# Mutating a nanobody against an archaeal low-complexity protein

The target is a low-complexity protein from uncultured archaeon A07HR60.

Target sequence: MTQDDLSIPNSDEISPADIHPNANLSEASLRNANLSGADLRGADLQDANLTAADLRESLLTGADLSNADVEDADFTDAHLENADLPADFDTDR

Starting nanobody, numbered sequentially along the chain: QVQLQESGGGLVQAGGSLRLSCAVSGITFSDASMYWYRQAPGKQRELVAIIRINGKTKYADSAKGRFTISRDNTKNTVYLQMDNLKPEDTAVYYCNALDSYSEYWGQGTQVTVSS

Computed backbone of the complex, before any changes:
């Protein structure tokens, strides 16, 4: 996945260049974002709005998604080993 | 040149403790998340513990309650305190660092727990 494949339509502050390992994306507006294949290992996504985001095949090992809103987000084939997940995360996603 | 140098491994009796250290040079340590992995003979390498750049930690189920990861940003060093060791903890333990661009691995330190 290249930077050209990411899109973040609902943020004035976050661009594809901000999507990387250990990124500080706490409270970020990522609604409807295309983050498929993104490398977000160790990223801080606490309290982020990820509603309807595409996170298929993303690398999320060690990421912190505590209290993130993940309604309708797609985590198919995402790598979530040792991630902190929001309390009502559906592990069958 | 980036270097990750593990130390503190060795032979210990079951129920004992070891403290592993990993000294890191060649990157900005405070911008790296740090990981301990282990690999027993004939098994896949497994993640043991994570400490993030903000200091928050996460442990594999096999490590919870017995192992503690910590970091000292003034010494560019990550630690793994291993208590109540069991023969099943016998493995090579690897330090792993991830900054915004690259992943780096140490060469590993052997931990052997005898019964």
């Amino acid at each position: 996945m290249t930077q050209d494949d990411l899109s973040i339509p609902n943020s004035d502050e976050i661009s594809p260049a901000d999507i990387h390992p250990n990124a500080n994306l706490s409270e970020a507006s990522l609604r409807n974002a295309n983050l498929s294949g993104a490398d977000l290992r160790g990223a801080d996504l606490q309290d982020a709005n990820l509603t309807a985001a595409d996170l298929r095949e993303s690398l999320l090992t060690g990421a912190d998604l505590s209290n993130a809103d993940v309604e309708d987000a797609d985590f198919t084939d995402a790598h979530l080993e040792n991630a902190d997940l929001p309390a009502d995360f559906d592990t069958d996603r | 040149q980036v270097q990750l140098q593990e130390s503190g491994g060795g032979l210990v009796q079951a129920g004992g403790s070891l403290r592993l250290s990993c000294a890191v040079s060649g990157i900005t340590f405070s911008d790296a998340s740090m990981y301990w992995y282990r690999q027993a003979p004939g098994k896949q390498r497994e993640l043991v513990a994570i400490i993030r750049i903000n200091g928050k930690t996460k442990y594999a189920d096999s490590a919870k309650g017995r192992f503690t990861i910590s970091r000292d940003n003034t010494k560019n060093t990550v630690y793994l305190q291993m208590d109540n060791l069991k023969p099943e903890d016998t493995a090579v333990y690897y330090c792993n660092a991830l900054d915004s661009y690259s992943e780096y691995w140490g060469q590993g330190t052997q931990v052997t727990v005898s019964s």

Nothing here is measured: the structures are computed, and each effect on binding is judged from how a prediction model rates the interface.

## 1. S100N

S100, in the nanobody's CDR3, only grazes target H20, P21 and N22. Asparagine is predicted to be neutral, so the starting sequence remains the working design. N100 settles against target H20 while binder I50 loses contact with target N82, perhaps an even trade.

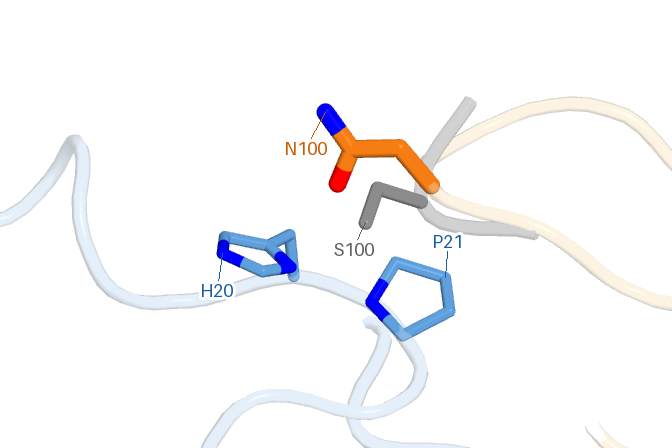
S100N beside target H20 and P21, with the old side chain gray, the new one orange and target residues blue. Each close-up shows one of several predicted models, with close polar atoms joined by dashes; some don't hold up in repeat predictions, and the text doesn't count them.

## 2. D31G+S33L

In CDR1, D31 brushes target N22 and S33 hydrogen-bonds to it. The mutant is predicted to bind worse and is dropped. It has no reliable pose to inspect. Leucine lacks serine's hydroxyl and glycine may loosen the loop, but their effects cannot be separated here.

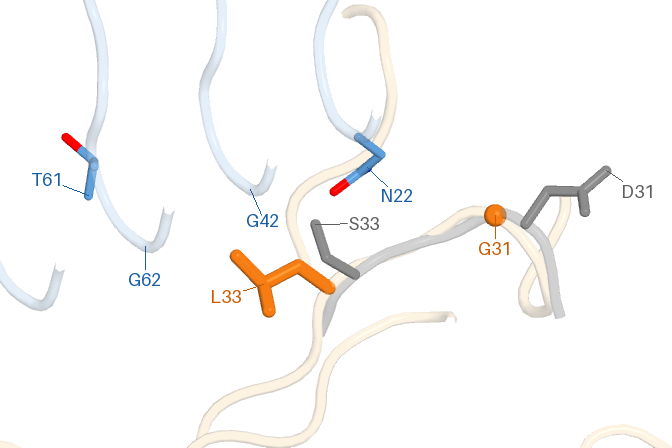
S33L and D31G with target N22, G42, T61 and G62.

## 3. D31P+I50F+N54G

D31 lies at the edge of target N22; in CDR2, I50 rests on target N82 and N54 skims target D44 and Q46. The modelled interaction gets much weaker, and the nanobody cannot be placed with confidence. The phenyl ring may crowd the interface, or proline and glycine may reshape their loops.

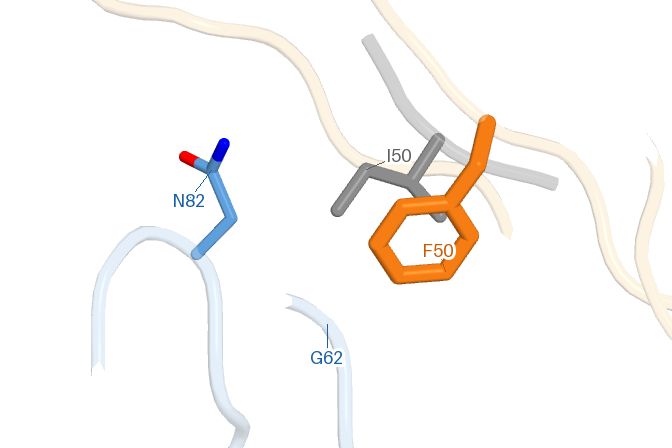
I50F with target G62 and N82.

## 4. E103D

E103, in CDR3, forms a salt bridge with target R41. Shortening it leaves predicted binding about the same, and glutamate stays. Aspartate still makes the bridge, suggesting that charge matters more here than reach.

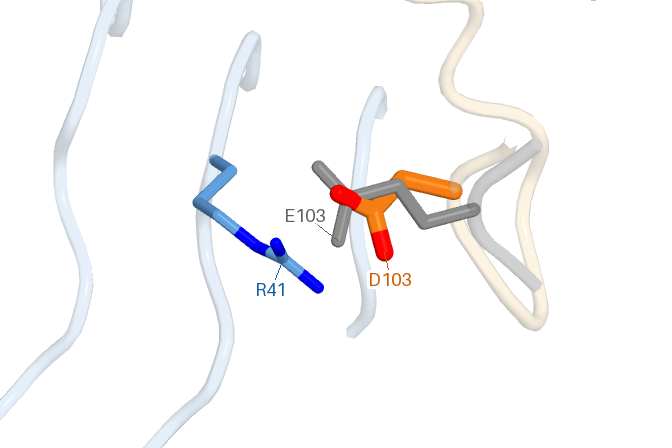
E103D with target R41.

## 5. S33A+K56L

S33 hydrogen-bonds to target N22, while K56 in CDR2 hydrogen-bonds to target Q46 and pairs with the charge of D64. The combination is predicted to be strongly deleterious. No dependable pose emerges, plausibly because neither new side chain can make those polar contacts.

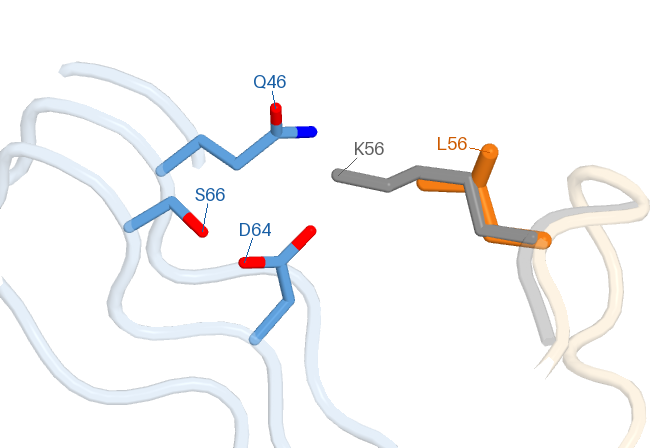
K56L with target Q46, D64 and S66.

## 6. K56N+L98I

K56 engages target Q46 and D64. L98, in CDR3, lies against target P21 and R41 and hydrogen-bonds to N22 through its own backbone. This pair is predicted to be neutral and is not kept.

I98 preserves leucine's contacts, N56 scarcely reaches lysine's partners, and binder D31 gains a backbone hydrogen bond to target N22. Gains and losses may be cancelling.

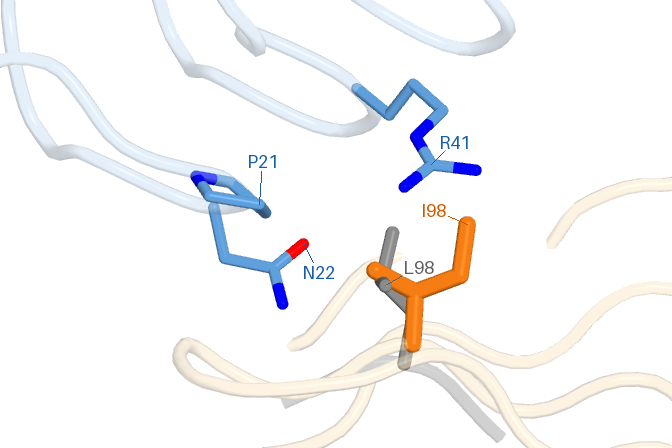
L98I with target P21, N22 and R41.

## 7. S33D

The serine that hydrogen-bonds to target N22 now changes alone. With aspartate, the nanobody is predicted to bind much worse. There is no trustworthy pose, but a carboxylate may pay heavily for shedding water at this site.

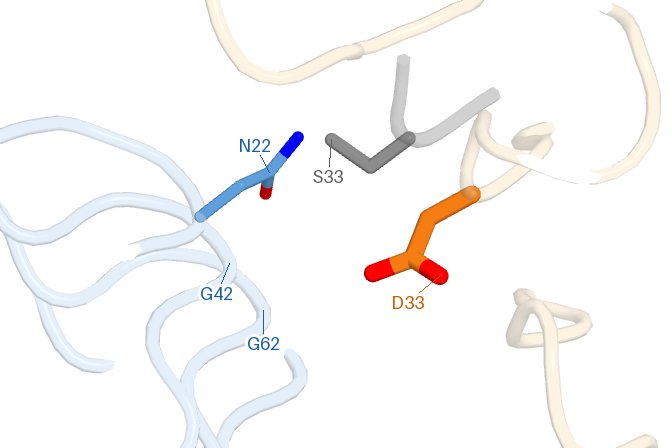
S33D with target N22, G42 and G62.

## 8. K56Q+L98T+D99E

K56 holds target Q46 and D64, L98 contacts target P21, N22 and R41, and its neighbour D99 grazes target P21 and N22. The modelled interaction weakens sharply, leaving no convincing pose. Glutamine cannot form the salt bridge and threonine offers less nonpolar surface; either could contribute, as could the longer acid at 99.

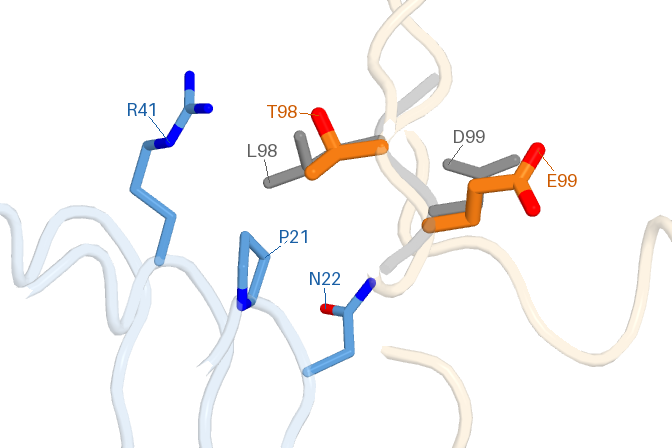
L98T and D99E with target P21, N22 and R41.

## 9. I53P

I53, in CDR2, leans on target N22. Proline is predicted to be deleterious, and the binding mode becomes uncertain. It may sacrifice that packing or bend the backbone beside binder R52, which makes extensive target contacts.

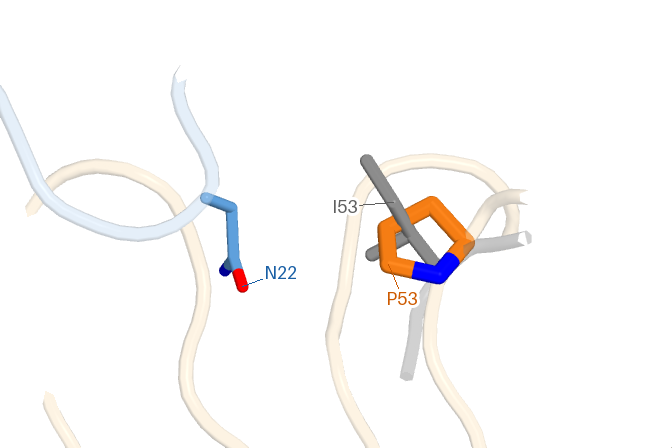
I53P with target N22.

## 10. L98I

L98, which sits on target P21 and R41 with a backbone hydrogen bond to N22, changes by itself. The mutation is predicted to be beneficial and enters the working design.

I98 keeps the same partners, and binder I50 picks up target G62. The contacts explain little, though β-branching may steady the local backbone. In hindsight, K56N probably offsets this benefit in mutant 6.

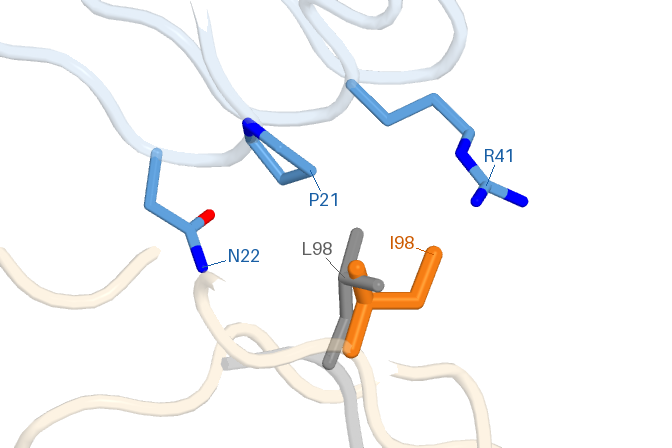
L98I beside target P21, N22 and R41.

## 11. R52N+K58H+D99Y

R52 hydrogen-bonds to the backbone of target G62 and A63, lies against D64 and forms a salt bridge with D84. K58, also in CDR2, shares that acid and touches target N82, while D99 is peripheral. Predicted binding is far worse, with no reliable pose. Removing both positive partners of target D84 is a likely cause, although no mutation is isolated.

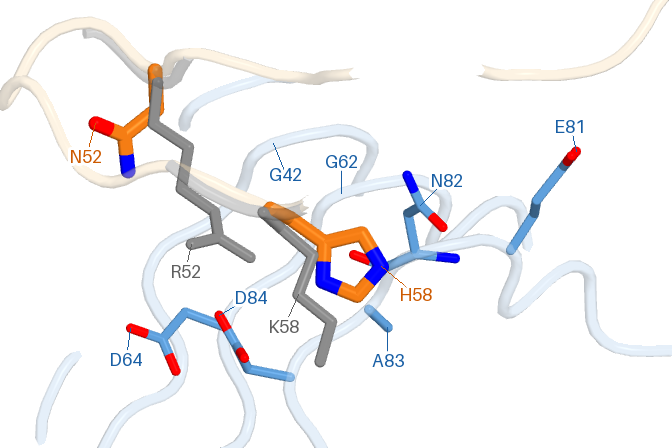
R52N and K58H laid onto the earlier design's pose, with target G42, G62, D64, E81, N82, A83 and D84.

## 12. I50L+K58N

I50 contacts target G62 and N82; K58 rests on target N82 and bridges to D84. The modelled interaction gets much stronger, and both mutations are carried forward.

L50 keeps only the contact with target G62. N58 still lies against target N82, but now hydrogen-bonds to its backbone and side chain, and to D84. A short amide with well-directed bonds may suit this patch better than a flexible lysine, though L50 may share the credit.

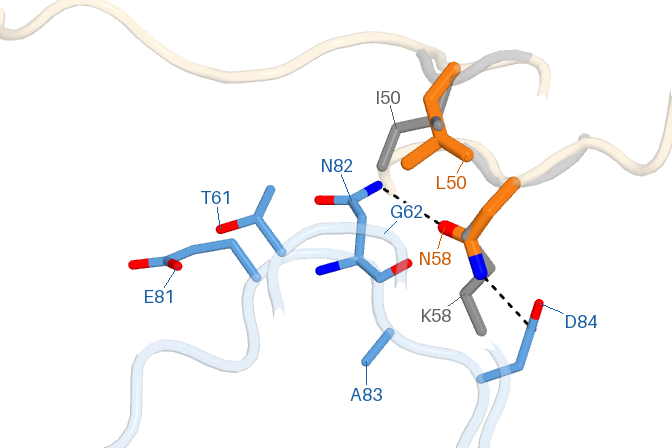
K58N and I50L with target T61, G62, E81, N82, A83 and D84.

## 13. S33L+Y35V+S100I

S33 hydrogen-bonds to target N22, nearby Y35 skims target R41, G42 and T61, and S100 brushes target H20 and P21. This mutant is predicted to bind better and becomes the working design.

L33 lies against target R41 and G42, I100 meets target H20, and V35 makes no persistent contact. Added nonpolar packing probably helps. S33L also appears in the weaker mutant 2, so context seems to matter: perhaps trimming Y35 makes room for leucine, or D31G is the liability there.

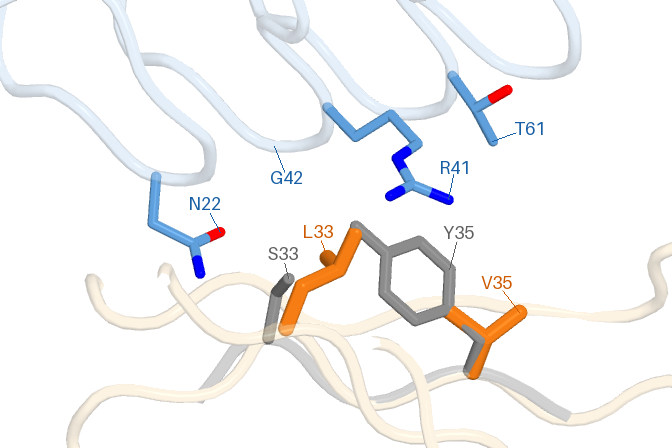
S33L and Y35V with target N22, R41, G42 and T61.

## 14. L33W+D99N

L33 now sits on target R41 and G42, while D99 hardly reaches target P21 and N22. The pair is predicted to be strongly deleterious and yields no credible pose. Tryptophan may be too large for the site, though losing the charge at 99 could also matter.

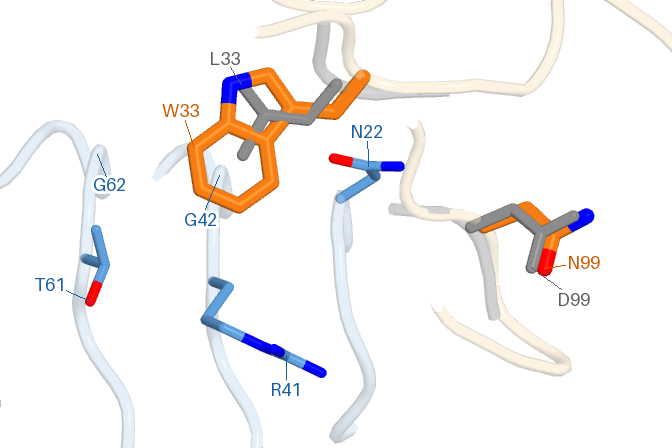
L33W and D99N with target N22, R41, G42, T61 and G62.

## 15. N58T+D99F+E103W

N58 hydrogen-bonds to target N82 and D84, D99 grazes target P21 and N22, and E103 pairs with target R41. Together the mutations make the modelled interaction far weaker.

T58 still bonds to target N82 but misses D84, and binder Y59 loses its backbone hydrogen bond to target N82, although binder L50 gains packing there. F99 stays peripheral, and W103 only brushes target D39 and R41. The lost salt bridge and hydrogen bonds probably outweigh the gains.

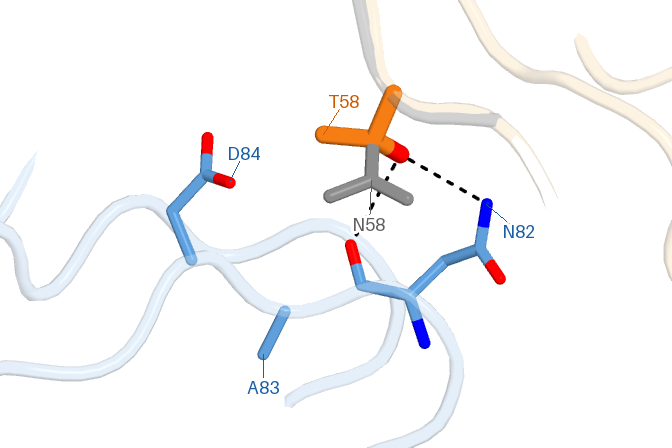
N58T with target N82, A83 and D84.

## 16. R52S+N58F+I100L

R52 spans target G62, A63, D64 and D84, N58 bonds to target N82 and D84, and I100 rests on target H20. The mutant is predicted to bind much worse, and its pose is unresolved. Serine lacks arginine's reach and charge, and a phenyl ring cannot replace an amide's hydrogen bonds, so the CDR2 mutations are the likelier causes.

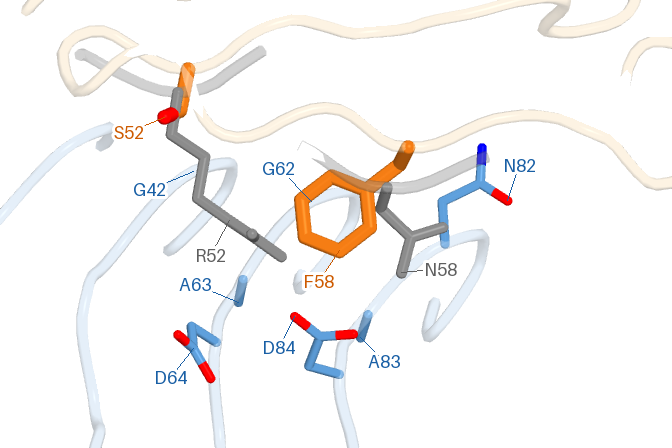
N58F and R52S with target G42, G62, A63, D64, N82, A83 and D84.

## What the predictions favor

The best design is mutant 13, which carries S33L+Y35V+I50L+K58N+L98I+S100I and is predicted to bind far better than the start, with a confidently modelled interface.

Final sequence: QVQLQESGGGLVQAGGSLRLSCAVSGITFSDALMVWYRQAPGKQRELVALIRINGKTNYADSAKGRFTISRDNTKNTVYLQMDNLKPEDTAVYYCNAIDIYSEYWGQGTQVTVSS

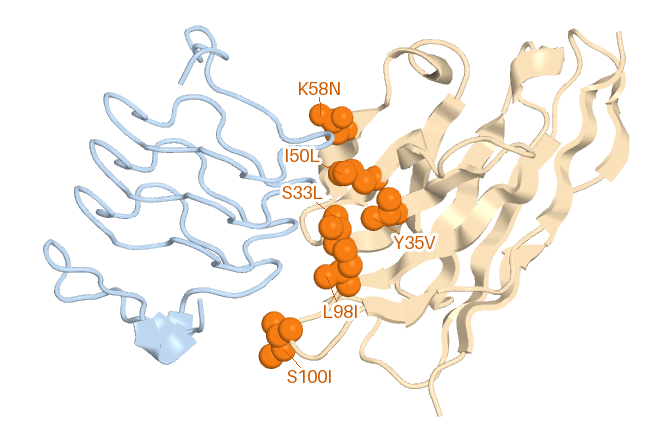
The final complex, with the target pale blue, the binder pale orange and side chains that differ from the start as orange spheres.

The predictions favor a polar CDR2 facing the target's acids and amides. That means long, positive side chains at binder 52 and 56 for target D84 and D64, and asparagine at 58 for target N82 and D84, supported by the backbone of binder Y59. In CDR3, either acid at 103 serves target R41.

Around these contacts, they favor medium-sized aliphatic side chains: L33 on target R41 and G42, L50 on G62, I53 on N22, I98 on P21 and R41, and I100 on H20. Of the retained mutations, only L98I shows its benefit alone; the others, including Y35V, are supported as groups.

The clearest things to avoid are aspartate at 33 and proline at 53. Combinations that remove R52, or introduce large aromatics at 33, 50, 58, 99 or 103, are also predicted to bind much worse, though the blame cannot be assigned to single residues.